The target is a type II toxin-antitoxin system RelE/ParE family toxin from Micrococcaceae.

Target sequence, possibly a single domain of the protein: MADQVKRQWRWYSPRNEGQPVAKRELLDLPKHGQGALIAAMKRYSTGSERSGEVKPIEDHLMELRTQVGNDPFRLIFFRDTPVHAIALHVFYKNQKKLPRQNKKIAKDRLKTWRQAHRDDVDTRD

Starting minibinder sequence: SEEEEFEEYKPYALFFLEQGDYEMAEKIFLRAAKEDLDLNNPEDRKKFERFKKRLEELIEEYKQ

Structure prediction before any mutation:
Amino acid sequence: MADQVKRQWRWYSPRNEGQPVAKRELLDLPKHGQGALIAAMKRYSTGSERSGEVKPIEDHLMELRTQVGNDPFRLIFFRDTPVHAIALHVFYKNQKKLPRQNKKIAKDRLKTWRQAHRDDVDTRD
Amino acid sequence: SEEEEFEEYKPYALFFLEQGDYEMAEKIFLRAAKEDLDLNNPEDRKKFERFKKRLEELIEEYKQ
Repeated sequence: MADQVKRQWRWYSPRNEGQPVAKRELLDLPKHGQGALIAAMKRYSTGSERSGEVKPIEDHLMELRTQVGNDPFRLIFFRDTPVHAIALHVFYKNQKKLPRQNKKIAKDRLKTWRQAHRDDVDTRD
Repeated sequence: SEEEEFEEYKPYALFFLEQGDYEMAEKIFLRAAKEDLDLNNPEDRKKFERFKKRLEELIEEYKQ
């Protein structure tokens, strides 16, 4: 049945207030992409992710990878702590778009998120 | 049946309800339902309103 939650999802927002842009990106997907990513996020939150579903992509970034028919849906995230995962960028993987564009979006958001959330942590660069 | 259709959309909402995000739970459920319904069809529009009412009841249960 339902497993215990082992990780909690949080959602990127550019100003740490208002509606998180990553949630809006999820809402903009067709429902089959929404459903696939939600199921993958839930599996990740309970430690039951499927083989190949979570992959490191560079540095601290991770990717949830789902496929519905020929439609690949992706969520780039990072683990802020052992129990918090931050959803940075949600997208449909468009064959005509350069792959590095989505990575750049996620990298910029990670930088912004860290700056907004590091007020009680050691400030070494 | 209509009950089976509601149960199909319910998992979308539950993920966010469990996180206490009631606004997102409502948005994602209703958006998924709108993909399957033709709101220009009066029967579908009535069904959509029934789904919305049942969803609001579910959300209130989670707030308790």

All structures here are computed, and whether binding rises or falls with each mutation is a prediction that no experiment has checked.

## Mutant 1: p.Phe15Met

The p.Phe15Met mutation is predicted to diminish binding sharply, so the starting design remains the current lead. Phe15, on the binder's first helix, rests against target Trp9, Ile38, Met41 and Lys42. With methionine, the complex cannot be modelled reliably. Both side chains are hydrophobic, which suggests that the ring's broad, rigid shape also matters.

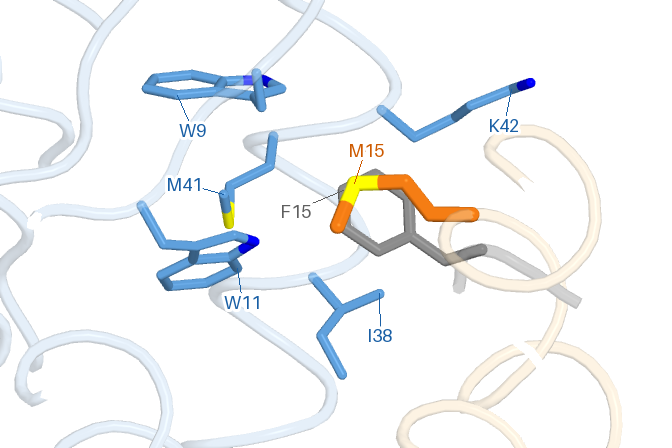
The p.Phe15Met site, with the old side chain in gray, the new in orange, and target Trp9, Trp11, Ile38, Met41 and Lys42 in blue. Here and below, any dashes link polar atoms that lie close in one sampled model; the text counts only contacts that most of the models share.

## Mutant 2: p.Glu35Ile

Predicted affinity is much lower with p.Glu35Ile, which is dropped. Glu35, on the binder's second helix, touches target Pro30 and Lys31 and hydrogen-bonds to the backbone of that lysine. The mutant has no dependable binding geometry, plausibly because isoleucine's side chain cannot form such a bond.

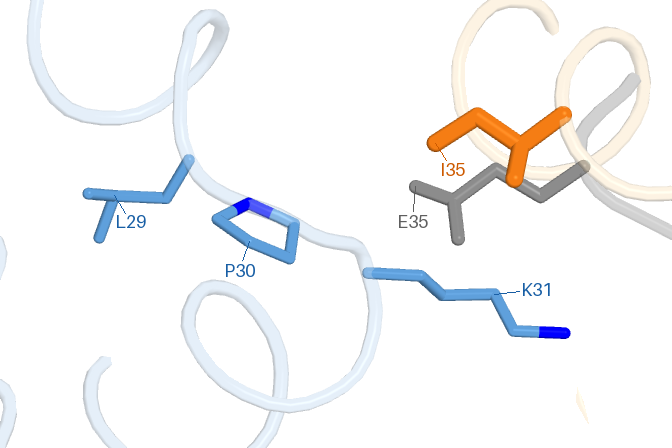
The p.Glu35Ile mutation beside target Leu29, Pro30 and Lys31.

## Mutant 3: p.Arg31Lys

The calculation favors p.Arg31Lys, and this mutant becomes the current lead. Arg31, on the binder's second helix, lies against target Leu27 and hydrogen-bonds to its backbone. Lysine keeps both interactions and also bonds to the backbone of target Leu29. Its compact charged tip may fit among the carbonyl oxygens at this helix-loop junction better than arginine's wide, flat one.

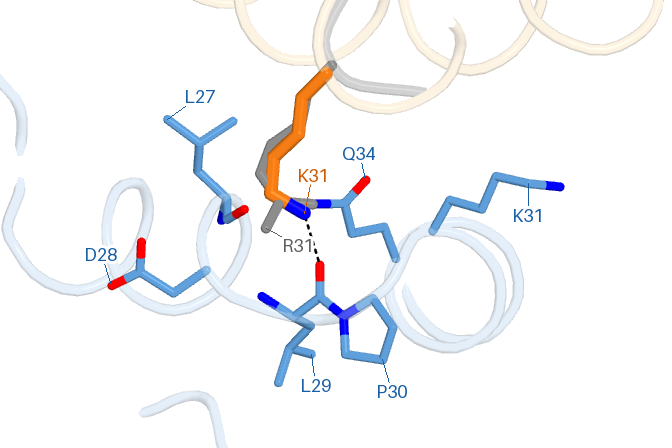
The p.Arg31Lys mutation with target Leu27, Asp28, Leu29, Pro30, Lys31 and Gln34.

## Mutant 4: p.Phe15Trp

The p.Phe15Trp mutant is a poorer predicted binder than the current lead and is set aside. In the lead, binder Phe15 touches target Ile38, Met41 and Lys42, and tryptophan extends that reach to target Trp9. However, binder Glu8 loses its salt bridge to target Lys31, and binder Phe16 leaves target Leu26. The larger ring may shift the whole helix, so a local gain costs contacts elsewhere.

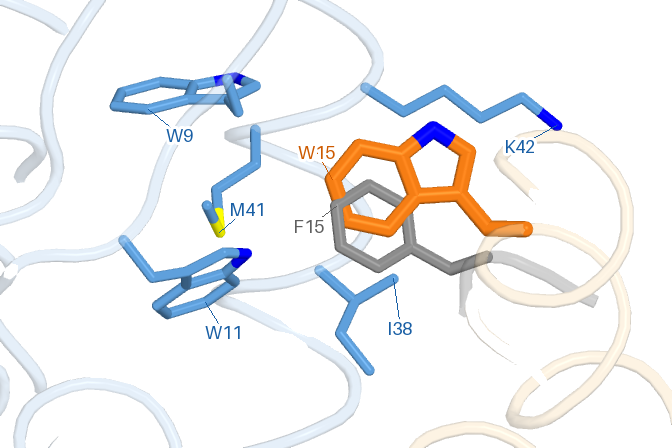
The p.Phe15Trp mutation among target Trp9, Trp11, Ile38, Met41 and Lys42.

## Mutant 5: p.Met24Lys

Strongly disfavored by the calculation, p.Met24Lys is not kept. Met24, early in the binder's second helix, nestles against target Lys23 and Leu27, whereas the mutant's placement is uncertain. A positive charge probably sits badly between another lysine and a nonpolar leucine.

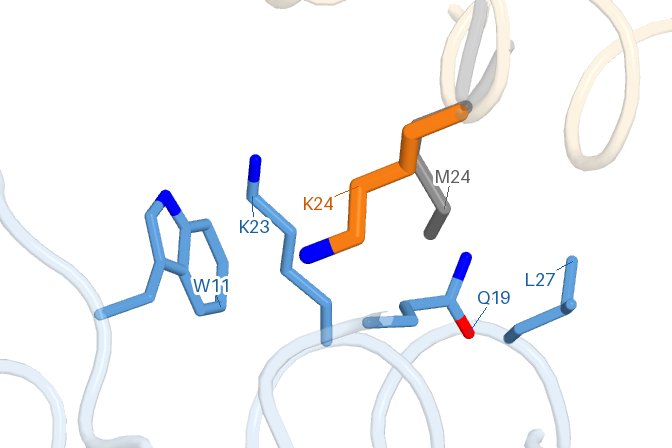
The p.Met24Lys mutant laid onto the earlier design's pose, with target Trp11, Gln19, Lys23 and Leu27.

## Mutant 6: p.Phe15Tyr

With p.Phe15Tyr, predicted affinity is lower, and the current lead stands. Tyrosine retains target Ile38 and Lys42 but loses Met41. Binder Met24 gains target Leu26, while binder Tyr12 leaves target Gln34 and the salt bridge from binder Glu8 to target Lys31 breaks. The added hydroxyl may be awkward to accommodate on this largely nonpolar patch.

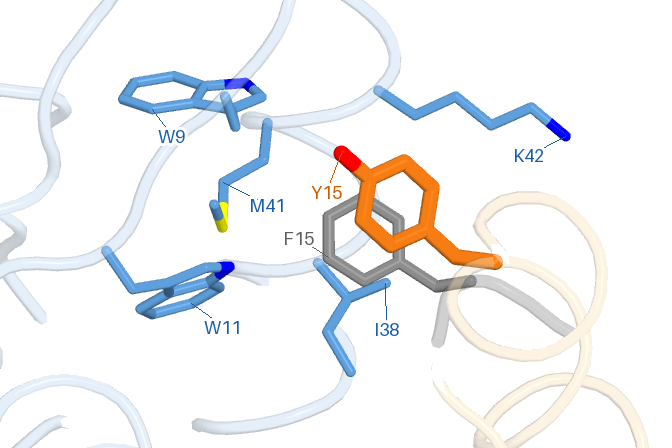
The p.Phe15Tyr mutation near target Trp9, Trp11, Ile38, Met41 and Lys42.

## Mutant 7: p.Phe51Tyr

Predicted binding is essentially unchanged by p.Phe51Tyr, which is not adopted. Position 51 lies on the binder's third helix, and neither ring makes lasting contact with the target. Away from the interface, an extra hydroxyl has little apparent opportunity to affect binding.

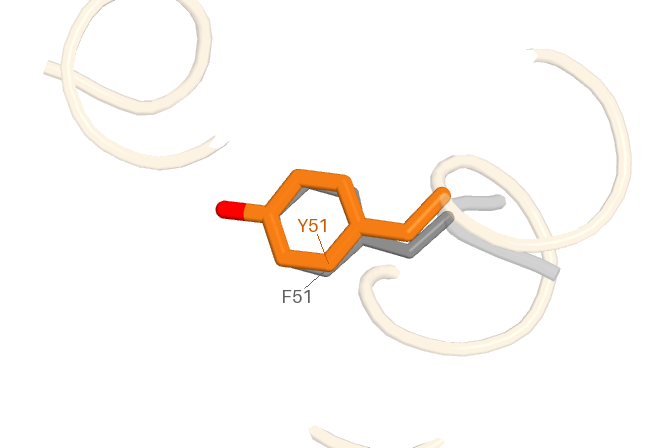
The p.Phe51Tyr site, with no target residue close enough to be drawn.

## Mutant 8: p.Phe15His

The p.Phe15His mutant is a far poorer predicted binder and is discarded. No reliable complex emerges to replace the one in which binder Phe15 meets target Ile38, Met41 and Lys42. Histidine is aromatic but smaller and more polar, so aromaticity alone seems insufficient.

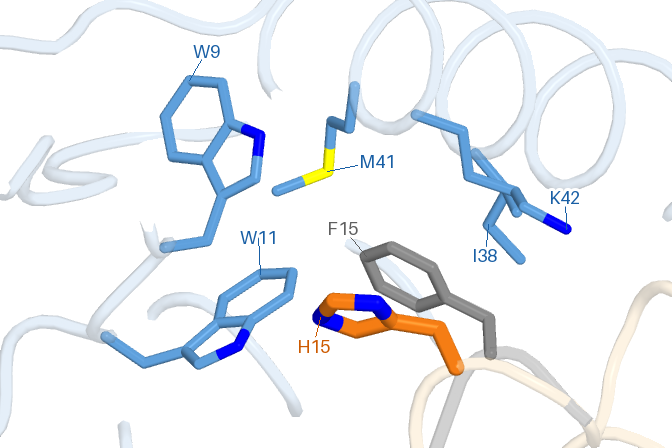
The p.Phe15His mutant overlaid on the earlier design's pose, with target Trp9, Trp11, Ile38, Met41 and Lys42.

## Mutant 9: p.Gln19Phe

The calculation heavily disfavors p.Gln19Phe, leaving the current lead in place. Gln19, on the binder's first helix, only grazes target Trp11. Phenylalanine instead brushes target Val5, Arg7, Gln8 and Ser45 without settling on any. Binder Glu8 also loses its salt bridge to target Lys31, and binder Phe16 loses target Leu26. The ring may disturb the helix's seating while burying little surface itself.

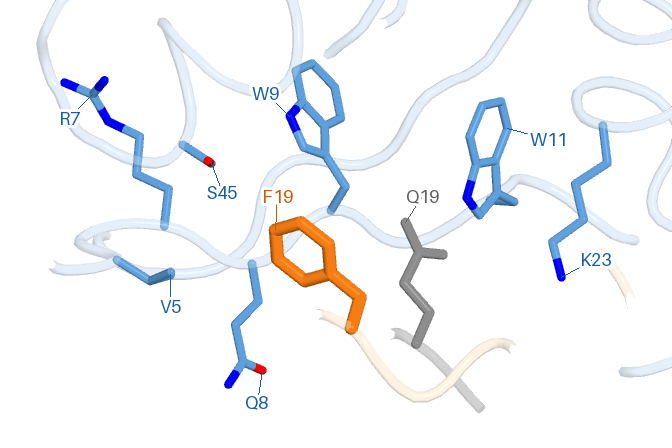
The p.Gln19Phe mutation with target Val5, Arg7, Gln8, Trp9, Trp11, Lys23 and Ser45.

## Mutant 10: p.Phe16Trp

The p.Phe16Trp mutation is predicted to diminish binding and is not carried forward. Phe16, on the binder's first helix, sits among target Trp11, Leu26 and Ile38. Tryptophan keeps Trp11 and Leu26 but trades Ile38 for Lys23. Binder Ile28 loses target Leu26, and the salt bridge between binder Glu8 and target Lys31 disappears. This hydrophobic site seems to have little room for a larger ring.

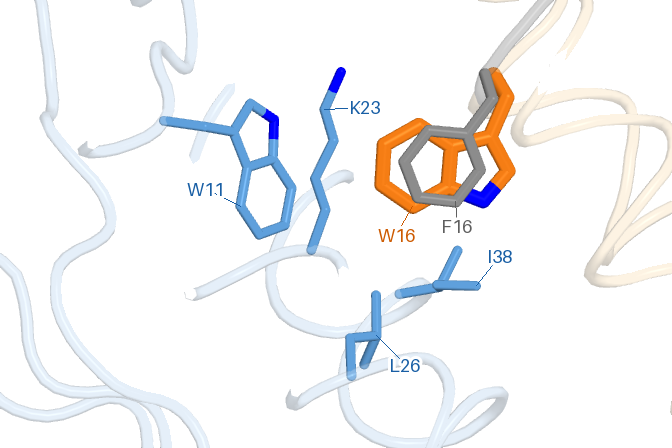
The p.Phe16Trp mutation among target Trp11, Lys23, Leu26 and Ile38.

## Mutant 11: p.Phe15Asp

Predicted affinity is far lower for p.Phe15Asp, so the binder keeps Phe15. The mutant cannot be placed on the target with any certainty. Although target Lys42 offers an opposite charge, aspartate probably gives up too much nonpolar contact with target Ile38 and Met41, and its carboxylate is costly to shield from water.

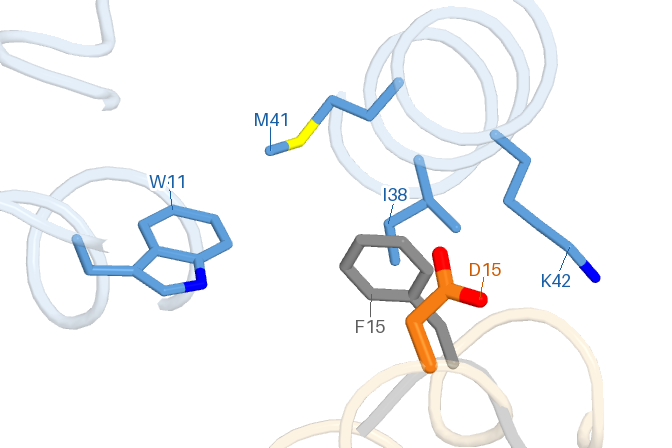
The p.Phe15Asp mutant set onto the earlier design's pose, with target Trp11, Ile38, Met41 and Lys42.

## Mutant 12: p.Tyr12Phe

The calculation is about neutral on p.Tyr12Phe, and the current lead is retained. Tyr12, on the binder's first helix, hydrogen-bonds to the backbone of target Lys31 and touches target Lys31, Gln34, Gly35 and Ile38. Phenylalanine loses the bond and the Ile38 contact but keeps the rest. That hydrogen bond apparently contributes little, perhaps because it only replaces bonds to water.

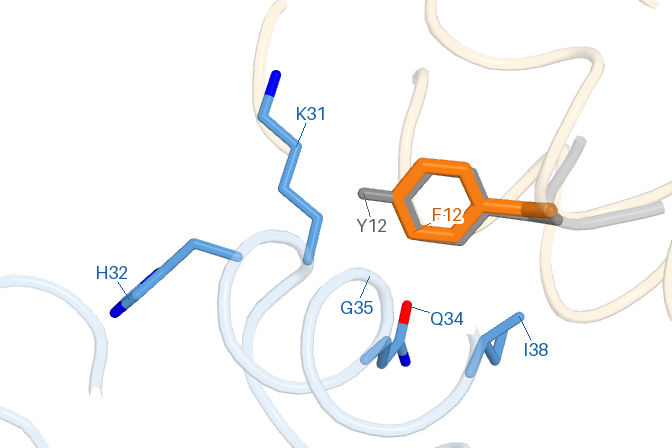
The p.Tyr12Phe mutation beside target Lys31, His32, Gln34, Gly35 and Ile38.

## Mutant 13: p.Phe16Tyr

The p.Phe16Tyr mutation is predicted to diminish binding greatly and is dropped. Binder Phe16 fits against target Trp11, Leu26 and Ile38, but tyrosine yields no trustworthy arrangement. Burying an unpaired hydroxyl in a snug hydrophobic site could explain why it fares worse than the bulkier tryptophan.

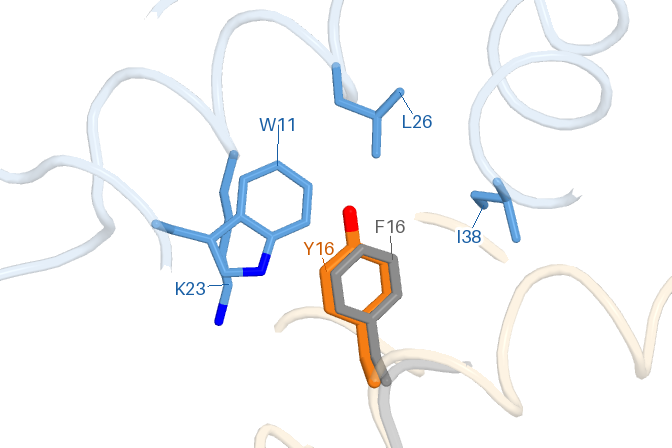
The p.Phe16Tyr mutant superimposed on the earlier design's pose, with target Trp11, Lys23, Leu26 and Ile38.

## Mutant 14: p.Met24Phe

The p.Met24Phe mutation is predicted to boost binding and joins p.Arg31Lys in the current lead. Phenylalanine preserves methionine's contacts with target Lys23 and Leu27 and adds target Gln19, in a nearby loop. A broad, uncharged ring probably covers the leucine and the lysine's hydrocarbon stem well, without the repulsion suspected for p.Met24Lys.

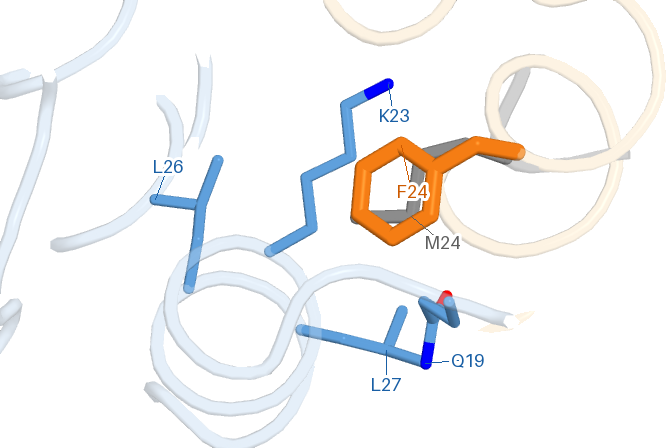
The p.Met24Phe mutation with target Gln19, Lys23, Leu26 and Leu27.

## Mutant 15: p.Tyr12Leu

Predicted affinity is higher with p.Tyr12Leu, making this mutant the current lead. Leucine gives up tyrosine's backbone hydrogen bond and its contacts with target Lys31 and Gly35. It holds target Gln34 and engages Ile38, while binder Tyr9 now meets target Lys31. Since removing only the hydroxyl is neutral, the gain probably comes from leucine's smaller, branched shape.

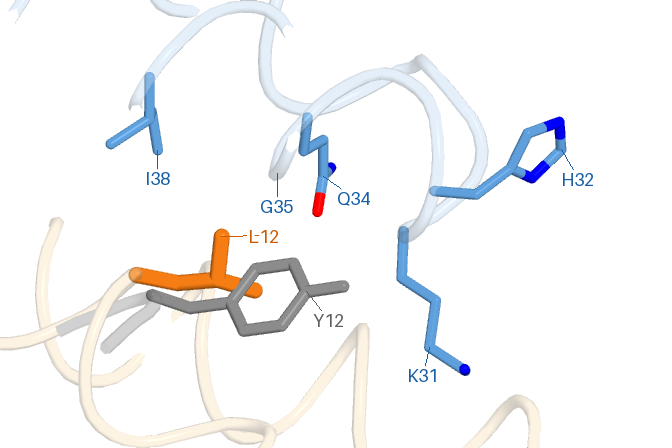
The p.Tyr12Leu mutation near target Lys31, His32, Gln34, Gly35 and Ile38.

## Mutant 16: p.Ile28Met

The p.Ile28Met mutant is about as good a predicted binder as the current lead and does not replace it. Ile28, on the binder's second helix, contacts target Leu26, Leu27 and Gln34, and methionine does the same. The site appears to accept either aliphatic shape at this size.

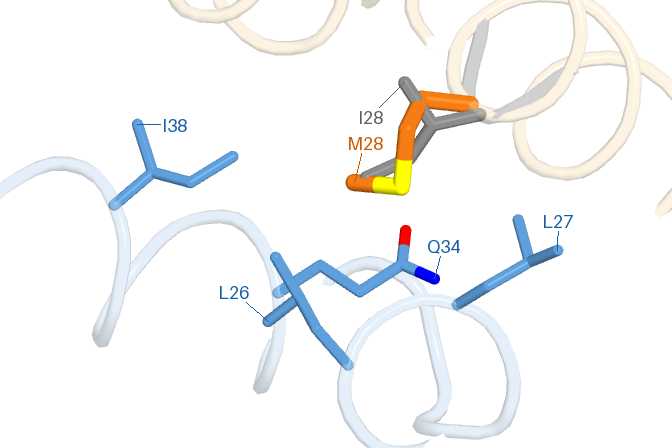
The p.Ile28Met mutation among target Leu26, Leu27, Gln34 and Ile38.

## Mutant 17: p.Ile28Pro

For p.Ile28Pro, predicted affinity is much lower, and the mutation is not kept. Proline retains only target Leu27, losing Leu26 and Gln34. Binder Phe15 gains target Trp9, but binder Glu8 and Tyr9 both lose target Lys31, and binder Leu12 loses target Gln34. Proline is short and lacks a backbone amide hydrogen, so it may both underfill the site and distort the helix.

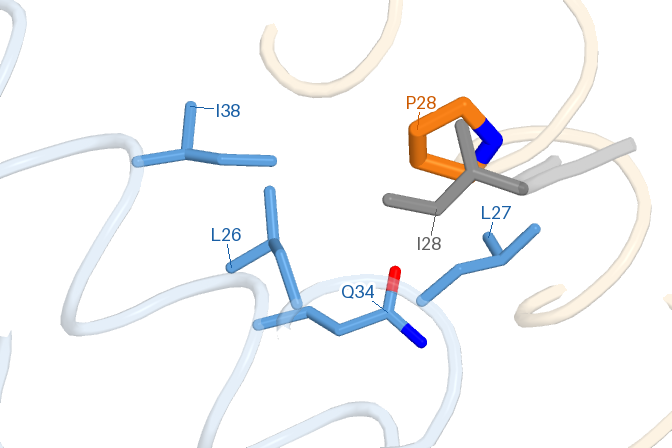
The p.Ile28Pro mutation beside target Leu26, Leu27, Gln34 and Ile38.

## Mutant 18: p.Ile28Tyr

The calculation strongly disfavors p.Ile28Tyr, so the binder keeps Ile28. The mutant has no well-defined binding mode. A rigid ring with a polar tip is probably too large for the space by target Leu26, Leu27 and Gln34 that isoleucine and methionine both fit.

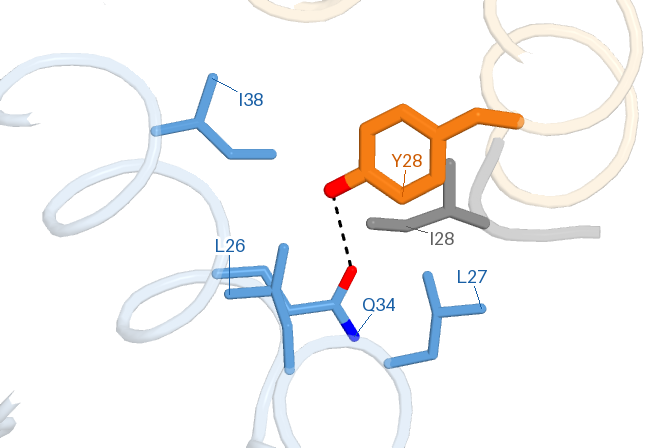
The p.Ile28Tyr mutation with target Leu26, Leu27, Gln34 and Ile38.

## Mutant 19: p.Lys27Ile

Predicted affinity stays about level with p.Lys27Ile, and the current lead is unchanged. Lys27, on the binder's second helix, only skims target Gln19 and Leu27. Isoleucine makes firmer contact with that leucine, but the contacts do not explain why no predicted gain follows.

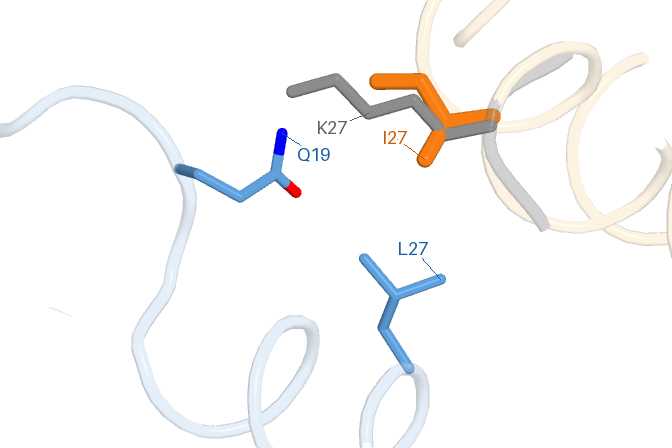
The p.Lys27Ile mutation next to target Gln19 and Leu27.

The best design overall is p.Tyr12Leu/p.Met24Phe/p.Arg31Lys, a far better predicted binder than the starting design, with a confidently modelled interface.

Final sequence: SEEEEFEEYKPLALFFLEQGDYEFAEKIFLKAAKEDLDLNNPEDRKKFERFKKRLEELIEEYKQ

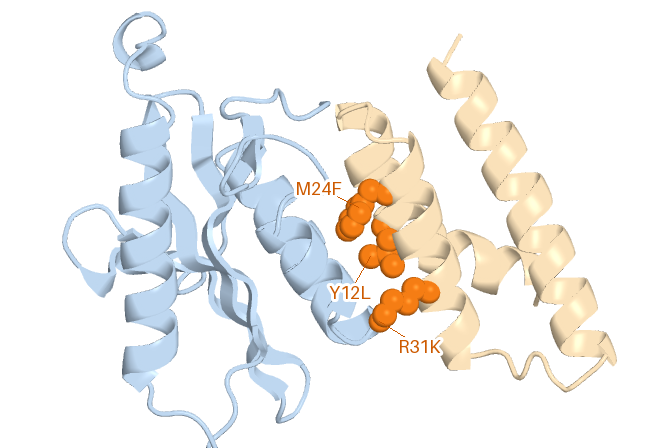
The whole final complex, with the target pale blue, the binder pale orange, and side chains that differ from the start as orange spheres.

The predictions favor a closely fitted hydrophobic center on the binder's first two helices. Binder Phe15 covers target Ile38, Met41 and Lys42, while binder Phe16 meets target Trp11, Lys23 and Leu26, and both outperform every replacement tried. Binder position 12 prefers leucine to an aromatic ring against target Gln34 and Ile38. Position 24 prefers phenylalanine over target Gln19, Lys23 and Leu27, and position 28 takes isoleucine or methionine against target Leu26, Leu27 and Gln34.

Around this center, the predictions favor polar side chains that reach the target's backbone: binder Lys31 to target Leu27 and Leu29, and binder Glu35 to target Lys31. The final model also has salt bridges from binder Glu8 and Asp36 to target Lys31 and from binder Asp21 to target Lys23, though these binder residues are untested by mutation. Binder Gln19 hydrogen-bonds to target Trp11 in that model.

On the binder, the calculations disfavor larger or more polar side chains at positions 15 and 16, methionine at 15, phenylalanine at 19, lysine at 24, proline or tyrosine at 28, and isoleucine at 35. The changes tried at 27 and 51 make little predicted difference. A new contact is best judged alongside what the rest of the interface gains or loses with it.